# Fitting a minibinder to a pre-peptidase C-terminal domain

A binder at this site has to deal with an exposed strand, several aromatic and aliphatic side chains, and a scattering of acidic groups. Burying the greasy parts is useful only if the polar atoms beside them still find partners or water. The target is a pre-peptidase C-terminal domain-containing protein from Roseobacteraceae, and the binder is a 76-residue miniprotein. All structures and outcomes here come from computation, and none was measured in an experiment.

Target sequence: MKTLMHFTLALSLALPVTAVAQEVREVHFGAGNFGTMIEGTITGHDYLDYRLGAGAGQQMFVELAVTRSDGFGNVNFNVMPPGAEWEVIYISSNDGNSATVDLPEDGTYTIRVYHLGNDEDAGATSAFTLDLSIQ

Starting binder: QTYRLALPPDKNGKPRGQIGAGFTKETVETLKELLSDKNLSEEDVIEKVKERLGDKLSEKDLEDIIEFVRQYFRSQ

The predicted pose of the binder on its target:
């Protein structure tokens, strides 16, 4: 009544887990919508990447608001064009947490949210909203 | 011109500098090509930047690209 089945052990390639708590989130607008409001949190040195598709010649509205922090709430974002490694088209720490950004390319943009200053070193946790739209 | 150059915050959370007011896509792609070549030293990249971009950029923009290259190599 017992059947011994030999299963070939398939070697799964386990992808290494990134040691930094970087997280990537896909942004989806509901049917017929061109915007959304997202809630998120970041801690210490962590950063969050929000990805959304857009077309050349469109504009992105992006506004970040800190809703809670156990530190100073110094949360900022960069807007990165498709395929970026270090290039940016907007830096909130220079130009403010509310922007309309001209989009130069078709493809997937990244909004990278991060701590600056003492909040990063102190391991603070900040909650924020990210108000996004594409026109 | 629509692109700026920034590096991720360093491990201590301090923002690294933003360099340049804005560059073309062509300029940024040339820089990416040069920086991806593992056989090139910092000095090699600077020489090639001057050779390939020197007559396409203002004097200030060229200086900004060279400073970005120096910061990039310090971050590696």
């Amino acid at each position: 009544m017992k059947t011994l089945m030999h299963f070939t052990l398939a070697l799964s390639l386990a992808l290494p887990v990134t040691a930094v708590a970087q997280e990537v989130r896909e942004v989806h607008f509901g049917a017929g919508n061109f915007g959304t409001m997202i809630e998120g949190t970041i801690t210490g040195h962590d950063y969050l990447d929000y990805r959304l598709g857009a077309g050349a010649g469109q504009q992105m509205f992006v506004e970040l608001a800190v809703t809670r922090s156990d530190g100073f709430g110094n949360v900022n974002f960069n807007v990165m064009p498709p395929g970026a490694e270090w290039e940016v088209i907007y830096i909130s720490s220079n130009d403010g947490n509310s922007a309309t950004v001209d989009l130069p390319e078709d493809g997937t943009y990244t909004i990278r949210v991060y701590h600056l200053g003492n909040d990063e070193d102190a391991g603070a946790t900040s909650a924020f909203t990210l108000d996004l739209s594409i026109q | 011109q629509t692109y700026r150059l920034a590096l991720p915050p360093d491990k201590n959370g301090k923002p690294r500098g933003q360099i340049g007011a804005g560059f073309t896509k062509e300029t940024v792609e040339t820089l990416k090509e040069l920086l991806s070549d593992k056989n090139l030293s910092e000095e090699d990249v600077i020489e090639k930047v001057k050779e390939r971009l020197g007559d396409k950029l203002s004097e200030k923009d060229l200086e900004d690209i060279i400073e970005f290259v120096r910061q990039y190599f310090r971050s590696q």

In the starting model, the binder's first strand pairs with the target backbone at W86 and V88, while its first and third helices gather around target W86. Every edit is in the binder. Each mutant is made from and compared with the running best, initially the starting design.

## 1. G13M and F68Y

What happens when G13, a loop residue grazing target H45, H115 and E120, becomes methionine, and F68, which lies against target W86, becomes tyrosine?

The modelled interface deteriorates, and the mutant has no reliable pose. The loop may need glycine's flexibility, or the added hydroxyl may lack a partner beside the tryptophan.

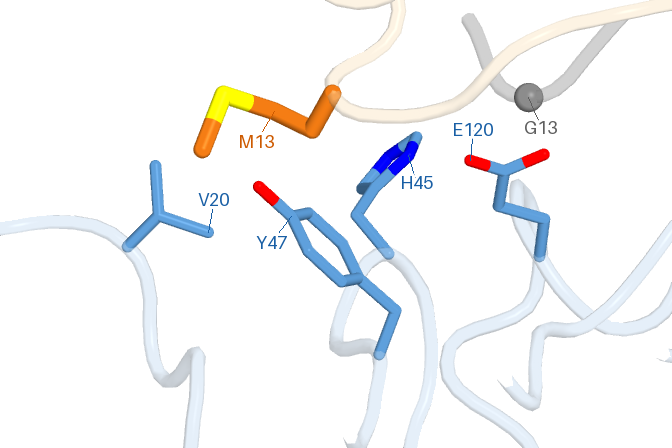
G13M overlaid on the earlier pose near target H45 and E120, with the old side chain gray, the new orange and target residues blue. Here and below, any dashes link polar atoms that lie close in one sampled model; only those that persist from model to model count as bonds in the text.

## 2. Y3W and K11S

Y3 rests on target P81, I89 and P104 and hydrogen-bonds to E105, while K11 makes a backbone hydrogen bond with target H45. Can tryptophan and serine stand in?

The modelled interface deteriorates, leaving the binder's placement uncertain. Tryptophan is bulkier and lacks tyrosine's hydroxyl, a plausible cost, though K11S may contribute.

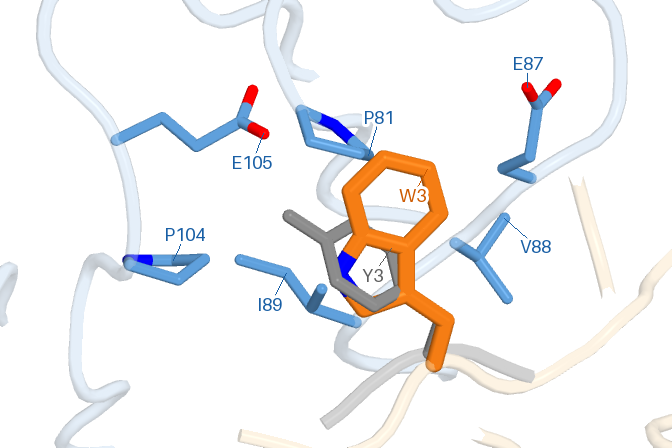
Y3W among target P81, I89, P104 and E105.

## 3. A6N, K14R, P15F and F68Y

How do these edits play out, given that A6 pairs its backbone with target W86, K14 brushes target E120, P15 meets target L116 and F68 touches the tryptophan?

Together they make the modelled interface deteriorate, with no dependable pose to inspect. F68Y is shared with the first mutant, which makes it a suspect, but it has company both times.

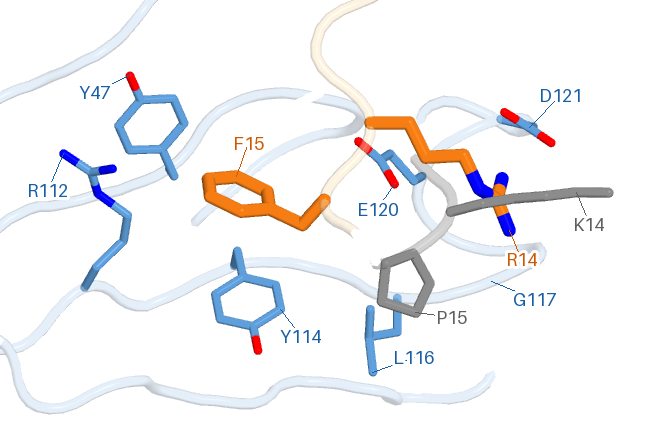
P15F and K14R overlaid on the earlier pose near target L116 and E120.

## 4. L5M, A6G, K25L and L31V

L5 and L31 flank target W86, A6 pairs with its backbone, and K25 forms a salt bridge with target E105. What follows from changing all four?

A large deterioration of the modelled interface follows, and no pose is trustworthy. Glycine may loosen the strand, methionine and valine may fit the tryptophan less well, and leucine cannot make the salt bridge.

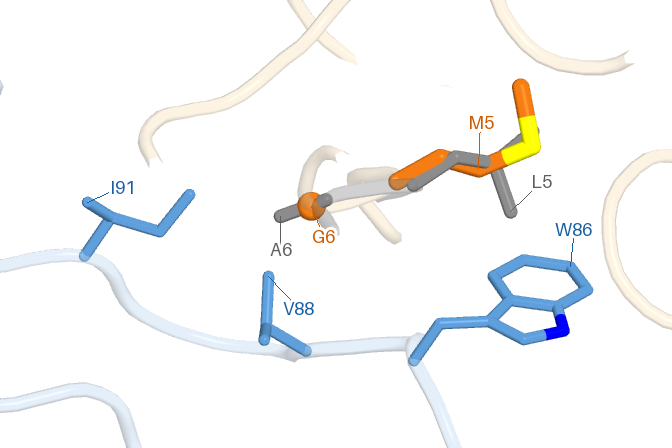
A6G and L5M beside target W86 and V88.

## 5. Y3L, L31H, F68L and Y72A

Y3 covers the patch around target P81, and L31, F68 and Y72 all contact target W86. Can aliphatic residues replace the three aromatics while histidine replaces the leucine?

The modelled interface deteriorates sharply, and the binder's position is unresolved. Stripping away rings and adding polarity probably weakens the packing at both spots.

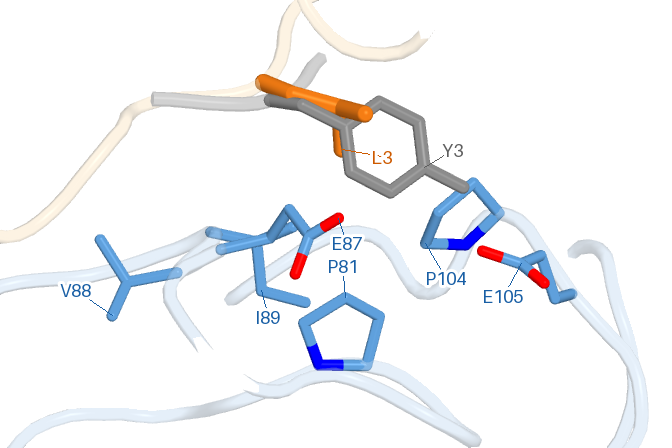
Y3L near target P81, I89 and E105.

## 6. K14L and R16P

What do leucine and proline do in the loop, where K14 only skims target E120 and R16 has no lasting target contact?

The modelled interface improves, and this mutant becomes the running best. L14 still only skims E120, but P16 now lies against target Y114. Proline offers a small nonpolar face to an aromatic ring and may also steady the loop, though the two edits are not separated here.

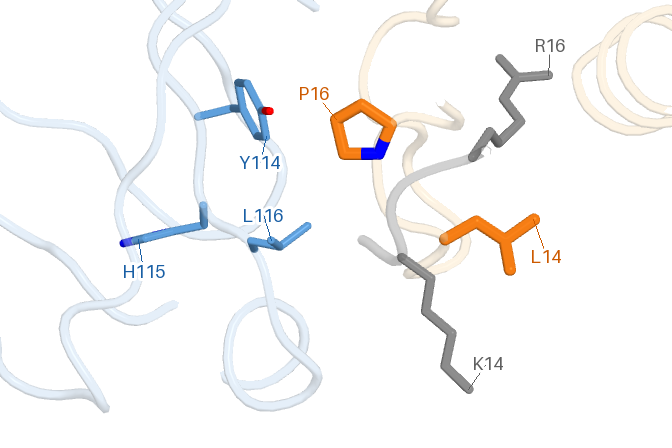
K14L and R16P with target Y114, H115 and L116.

## 7. R4N and G20E

R4 pairs its backbone with target V88, touches I91 and forms a salt bridge with D95, whereas G20 makes no steady contact. What does this shift toward negative charge do?

The modelled interface is essentially unchanged, so the running best stays. N4 keeps the backbone pairing, and E20 hydrogen-bonds to target N94 but sits near the like-charged D95. Binder Q18 trades target N94 for N78 and Y114, and the salt bridges from binder positions 4 and 25 disappear. Gains and losses may cancel.

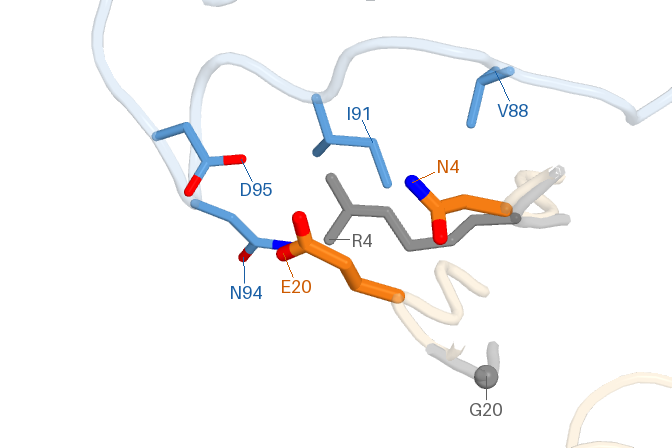
R4N and G20E near target V88, N94 and D95.

## 8. R4N, D10N, Q18N and T27Q

Q18 touches target I91 and hydrogen-bonds to N94, D10 grazes target H45, and T27 has no steady contact. How does R4N, on the paired strand, fare alongside edits to these three?

This combination improves the modelled interface and is carried forward. N4 retains the pairing with target V88 and the contact with I91, while N10 and N18 touch the target only lightly and Q27 has no steady contact. The contacts do not explain the gain, but the salt bridge to target D95 appears dispensable.

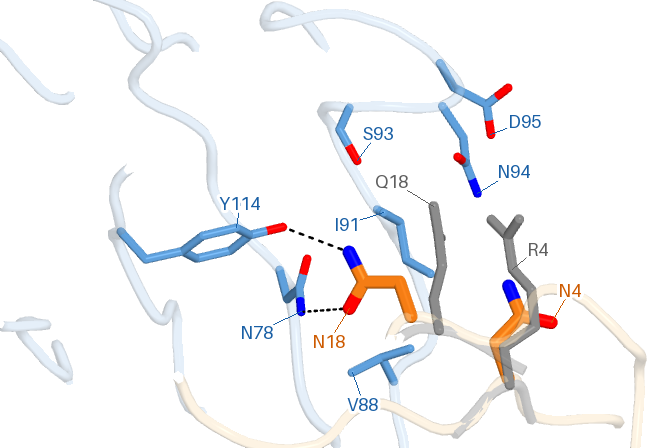
R4N and Q18N near target V88, I91 and S93.

## 9. A6R, P9A and N10Q

A6 pairs with the backbone of target W86, P9 sits on target Y47 and Y114, and N10 brushes target H45 and E120. What comes of enlarging two and trimming the proline?

The modelled interface deteriorates badly. R6 keeps the pairing, reaches target V88 and I91 and hydrogen-bonds to Y114, but A9 and Q10 make only glancing contacts. Lost proline packing is one likely cost, and fitting a long, charged side chain into the interface may be another.

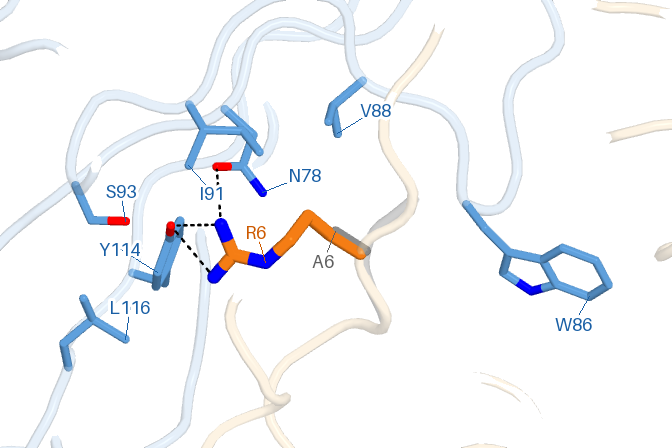
A6R among target V88, I91 and Y114.

## 10. G17L, V28I and S36A

Of these positions, only V28 steadily touches the target, at E87. What is the effect of making all three more hydrophobic?

The modelled interface improves, giving a new running best. I28 still meets E87, and L17 and A36 make no steady contact. Elsewhere, binder P8 gains target R112 and binder P9 gains target H45. The edits may help indirectly, by settling the fold that presents this loop.

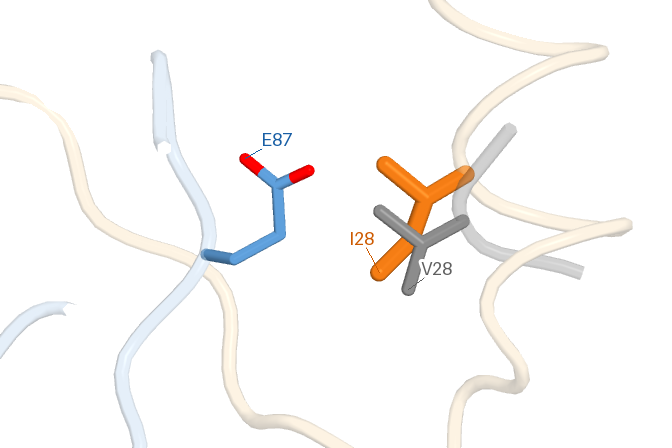
V28I beside target E87.

## 11. P8M, L35I and F68N

P8 lies on target Y47 and R112, while L35 and F68 press against target W86. Do methionine, isoleucine and asparagine suit these places?

The result is a steep deterioration of the modelled interface, without a credible pose. Asparagine is a poor substitute for a ring packed against tryptophan, although altered branching at 35 or a looser loop could also matter.

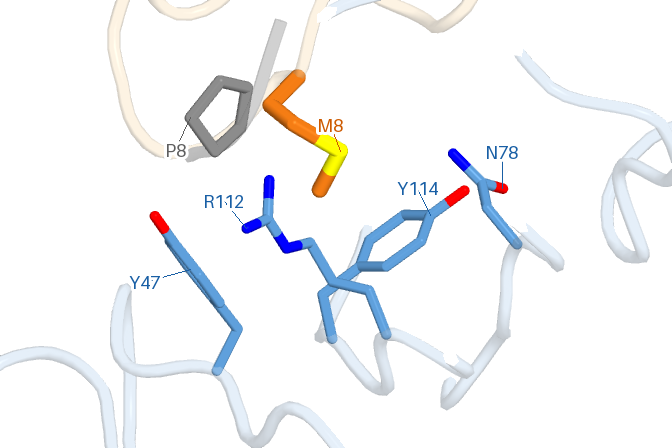
P8M near target Y47 and R112.

## 12. A6R and N18F

In the running best, N18 now hydrogen-bonds to target N78 and Y114 and touches I91, and A6 still pairs with target W86. Is there room for two larger side chains?

The modelled interface deteriorates severely. R6 hydrogen-bonds to target S93 and Y114, but F18 keeps only the I91 contact, and binder N4, P8 and P9 each lose a contact. Both mutants carrying A6R fare much worse despite its added contacts, suggesting crowding, though it is never tested alone.

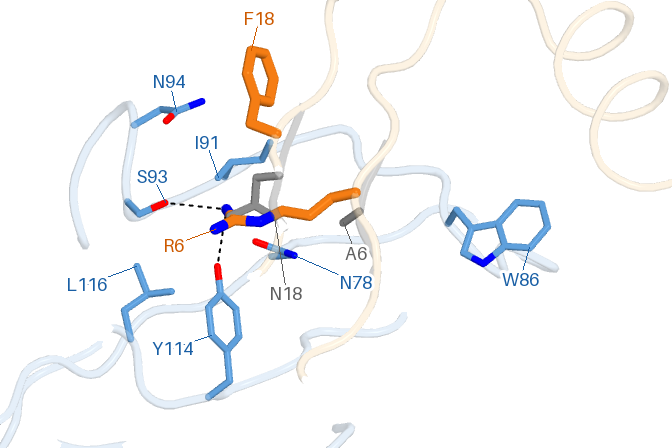
A6R and N18F near target N78, I91, S93 and Y114.

## 13. G20E and I65M

Neither G20 nor I65, in the third helix, has a steady target contact. Does changing them matter?

The modelled interface improves, and both edits join the running best. Neither E20 nor M65 makes a steady contact, so the contacts offer no explanation. An effect on the binder's own fold is possible.

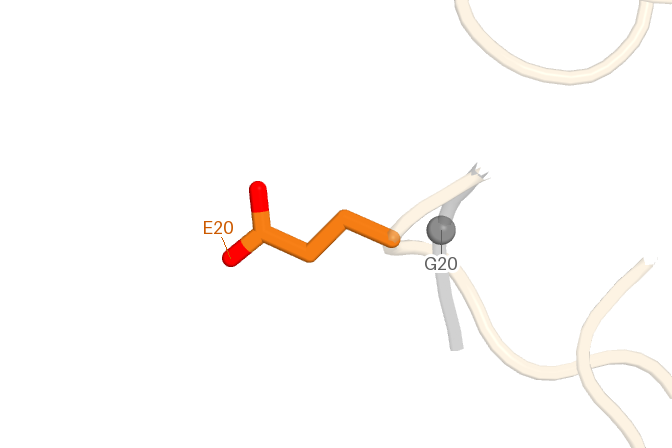
G20E, with no target residue close enough to be drawn.

## 14. L5K and A6G

L5 leans on target W86, and A6 pairs with that residue's backbone. How does the strand respond to lysine and glycine?

The modelled interface deteriorates greatly, and no convincing pose emerges. A charge replaces a nonpolar contact while glycine makes the backbone more flexible. Either could unsettle the pairing, and the other mutant carrying A6G fared similarly.

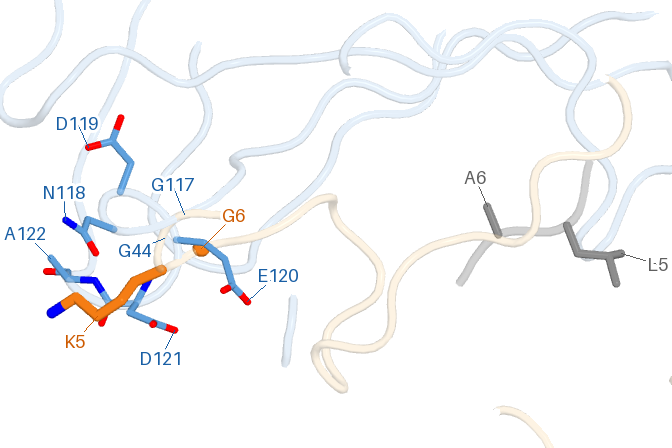
A6G and L5K overlaid on the earlier pose, with target G44 and G117 to A122 drawn.

## 15. Y3V and L5Y

Y3 contacts target P81, E87 and I89 and hydrogen-bonds to E105, while L5 touches target W86. Can the tyrosine move two places along?

The pose shifts, and the modelled interface deteriorates markedly. V3 reaches only target E87, and Y5 touches W86 and E87. Binder Q1, P8 and P9 also lose contacts. Valine seems too short to fill the vacated patch, and the new ring may displace the strand.

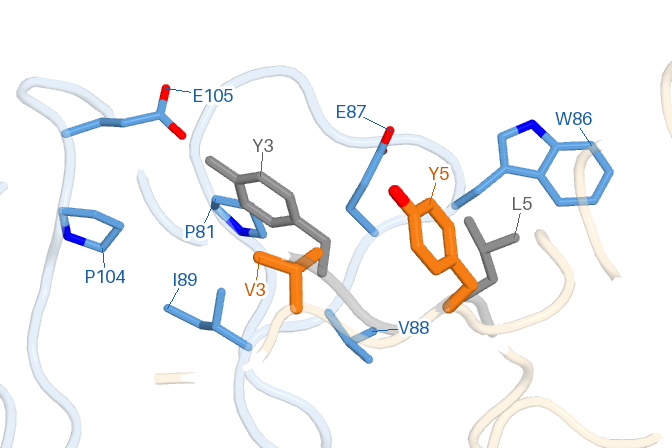
Y3V and L5Y near target P81, W86, E87 and E105.

## 16. I28R, L35S and F68Y

I28 rests against target E87, and L35 and F68 against target W86. What do more polar side chains bring here?

They bring a large deterioration in the modelled interface and no reliable pose. Arginine could in principle pair with the glutamate, but any such benefit is probably outweighed by disturbed nonpolar packing around the tryptophan.

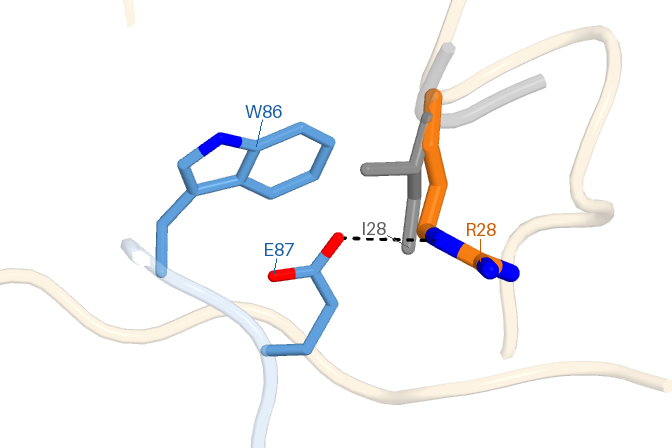
I28R near target W86 and E87.

## 17. N10D and P16R

N10 grazes target V20, and P16 lies on target Y114 and L116. What if both return to their starting identities?

The modelled interface deteriorates. R16 keeps those contacts, adds a salt bridge to target E120 and hydrogen-bonds to the backbone of H45 and H115. However, D10 has no steady contact, and binder P8 loses target R112. Together with trial 6, this suggests that proline's rigidity is worth more than arginine's extra bonds, though N10D may share the cost.

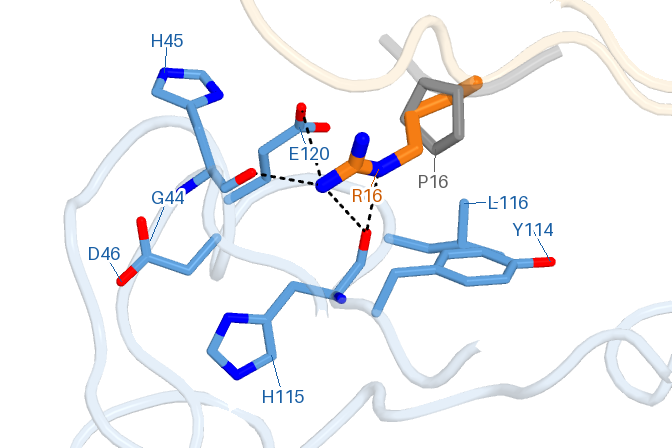
P16R near target H45, Y114, L116 and E120.

## 18. N18L and Y72H

N18 hydrogen-bonds to target N78 and Y114, and Y72 contacts target W86. How do leucine and histidine compare?

With this pair, the modelled interface deteriorates. L18 touches target I91 and L116 but cannot make the side-chain hydrogen bonds, and H72 meets W86 with a smaller, more polar ring. Either could account for the decline, despite new contacts from binder N4 and E20.

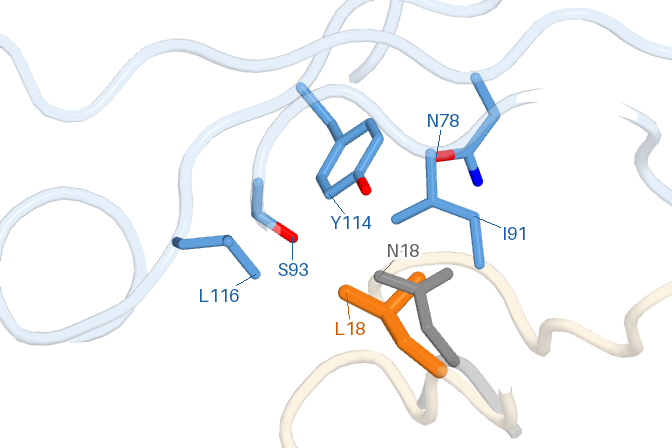
N18L among target N78, I91, Y114 and L116.

## 19. P8F, L14K, N18Q and E59D

P8 sits on target Y47 and R112, L14 skims target E120, N18 bonds to target N78 and Y114, and E59 has no steady contact. What do these four edits change?

The modelled interface deteriorates. Q18 preserves both hydrogen bonds and F8 adds a contact with target Y114, but binder P9 loses target H45 and Y47. The larger ring may push its neighbour out of place, although the other edits could contribute.

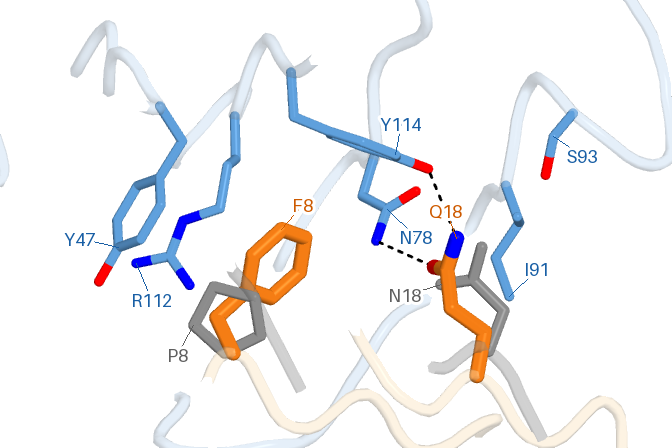
N18Q and P8F near target Y47, N78, R112 and Y114.

## The resulting design

The overall best is the mutant from trial 13, which carries R4N, D10N, K14L, R16P, G17L, Q18N, G20E, T27Q, V28I, S36A and I65M. Its modelled interface is confidently predicted and greatly improved over the start.

Final binder: QTYNLALPPNKNGLPPLNIEAGFTKEQIETLKELLADKNLSEEDVIEKVKERLGDKLSEKDLEDMIEFVRQYFRSQ

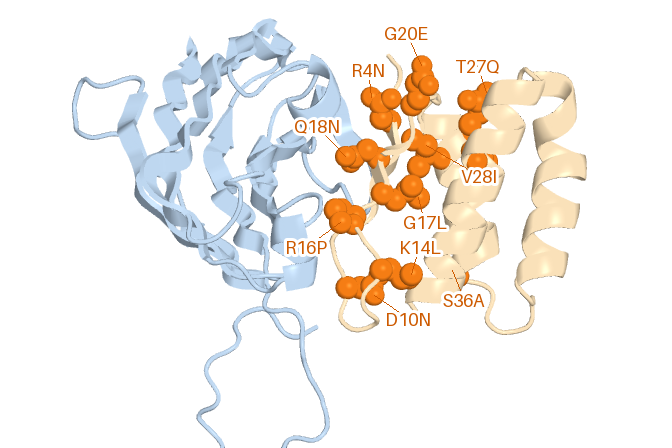
The final complex, with the target pale blue, the binder pale orange and the changed side chains as orange spheres.

## What this target wants from a binder

Because every mutant combines edits, preferences at single positions are inferences. The predictions favor nonpolar packing around target W86, supplied by binder L5, L35, F68 and Y72. Alongside it, binder positions 4 and 6 pair with the backbone of target V88 and W86. Asparagine serves at 4, while 6 appears to want alanine's small side chain.

On one side, the models favor binder Y3, covering target P81 and I89 and hydrogen-bonding to E105. Binder K25 and K32 form salt bridges with target E105 and E87, and binder I28 rests on E87. On the other side, they favor prolines at binder positions 8, 9 and 16 against target Y47, R112, Y114 and L116, with an amide at 18 that can bond to target N78 and Y114.

The predictions argue against smaller or more polar residues around the tryptophan, glycine or arginine at binder position 6, hydrophobic residues at 18, and replacing Y3 or those three prolines. Extra contacts from one large side chain do not ensure a better modelled interface, especially when its neighbours lose theirs.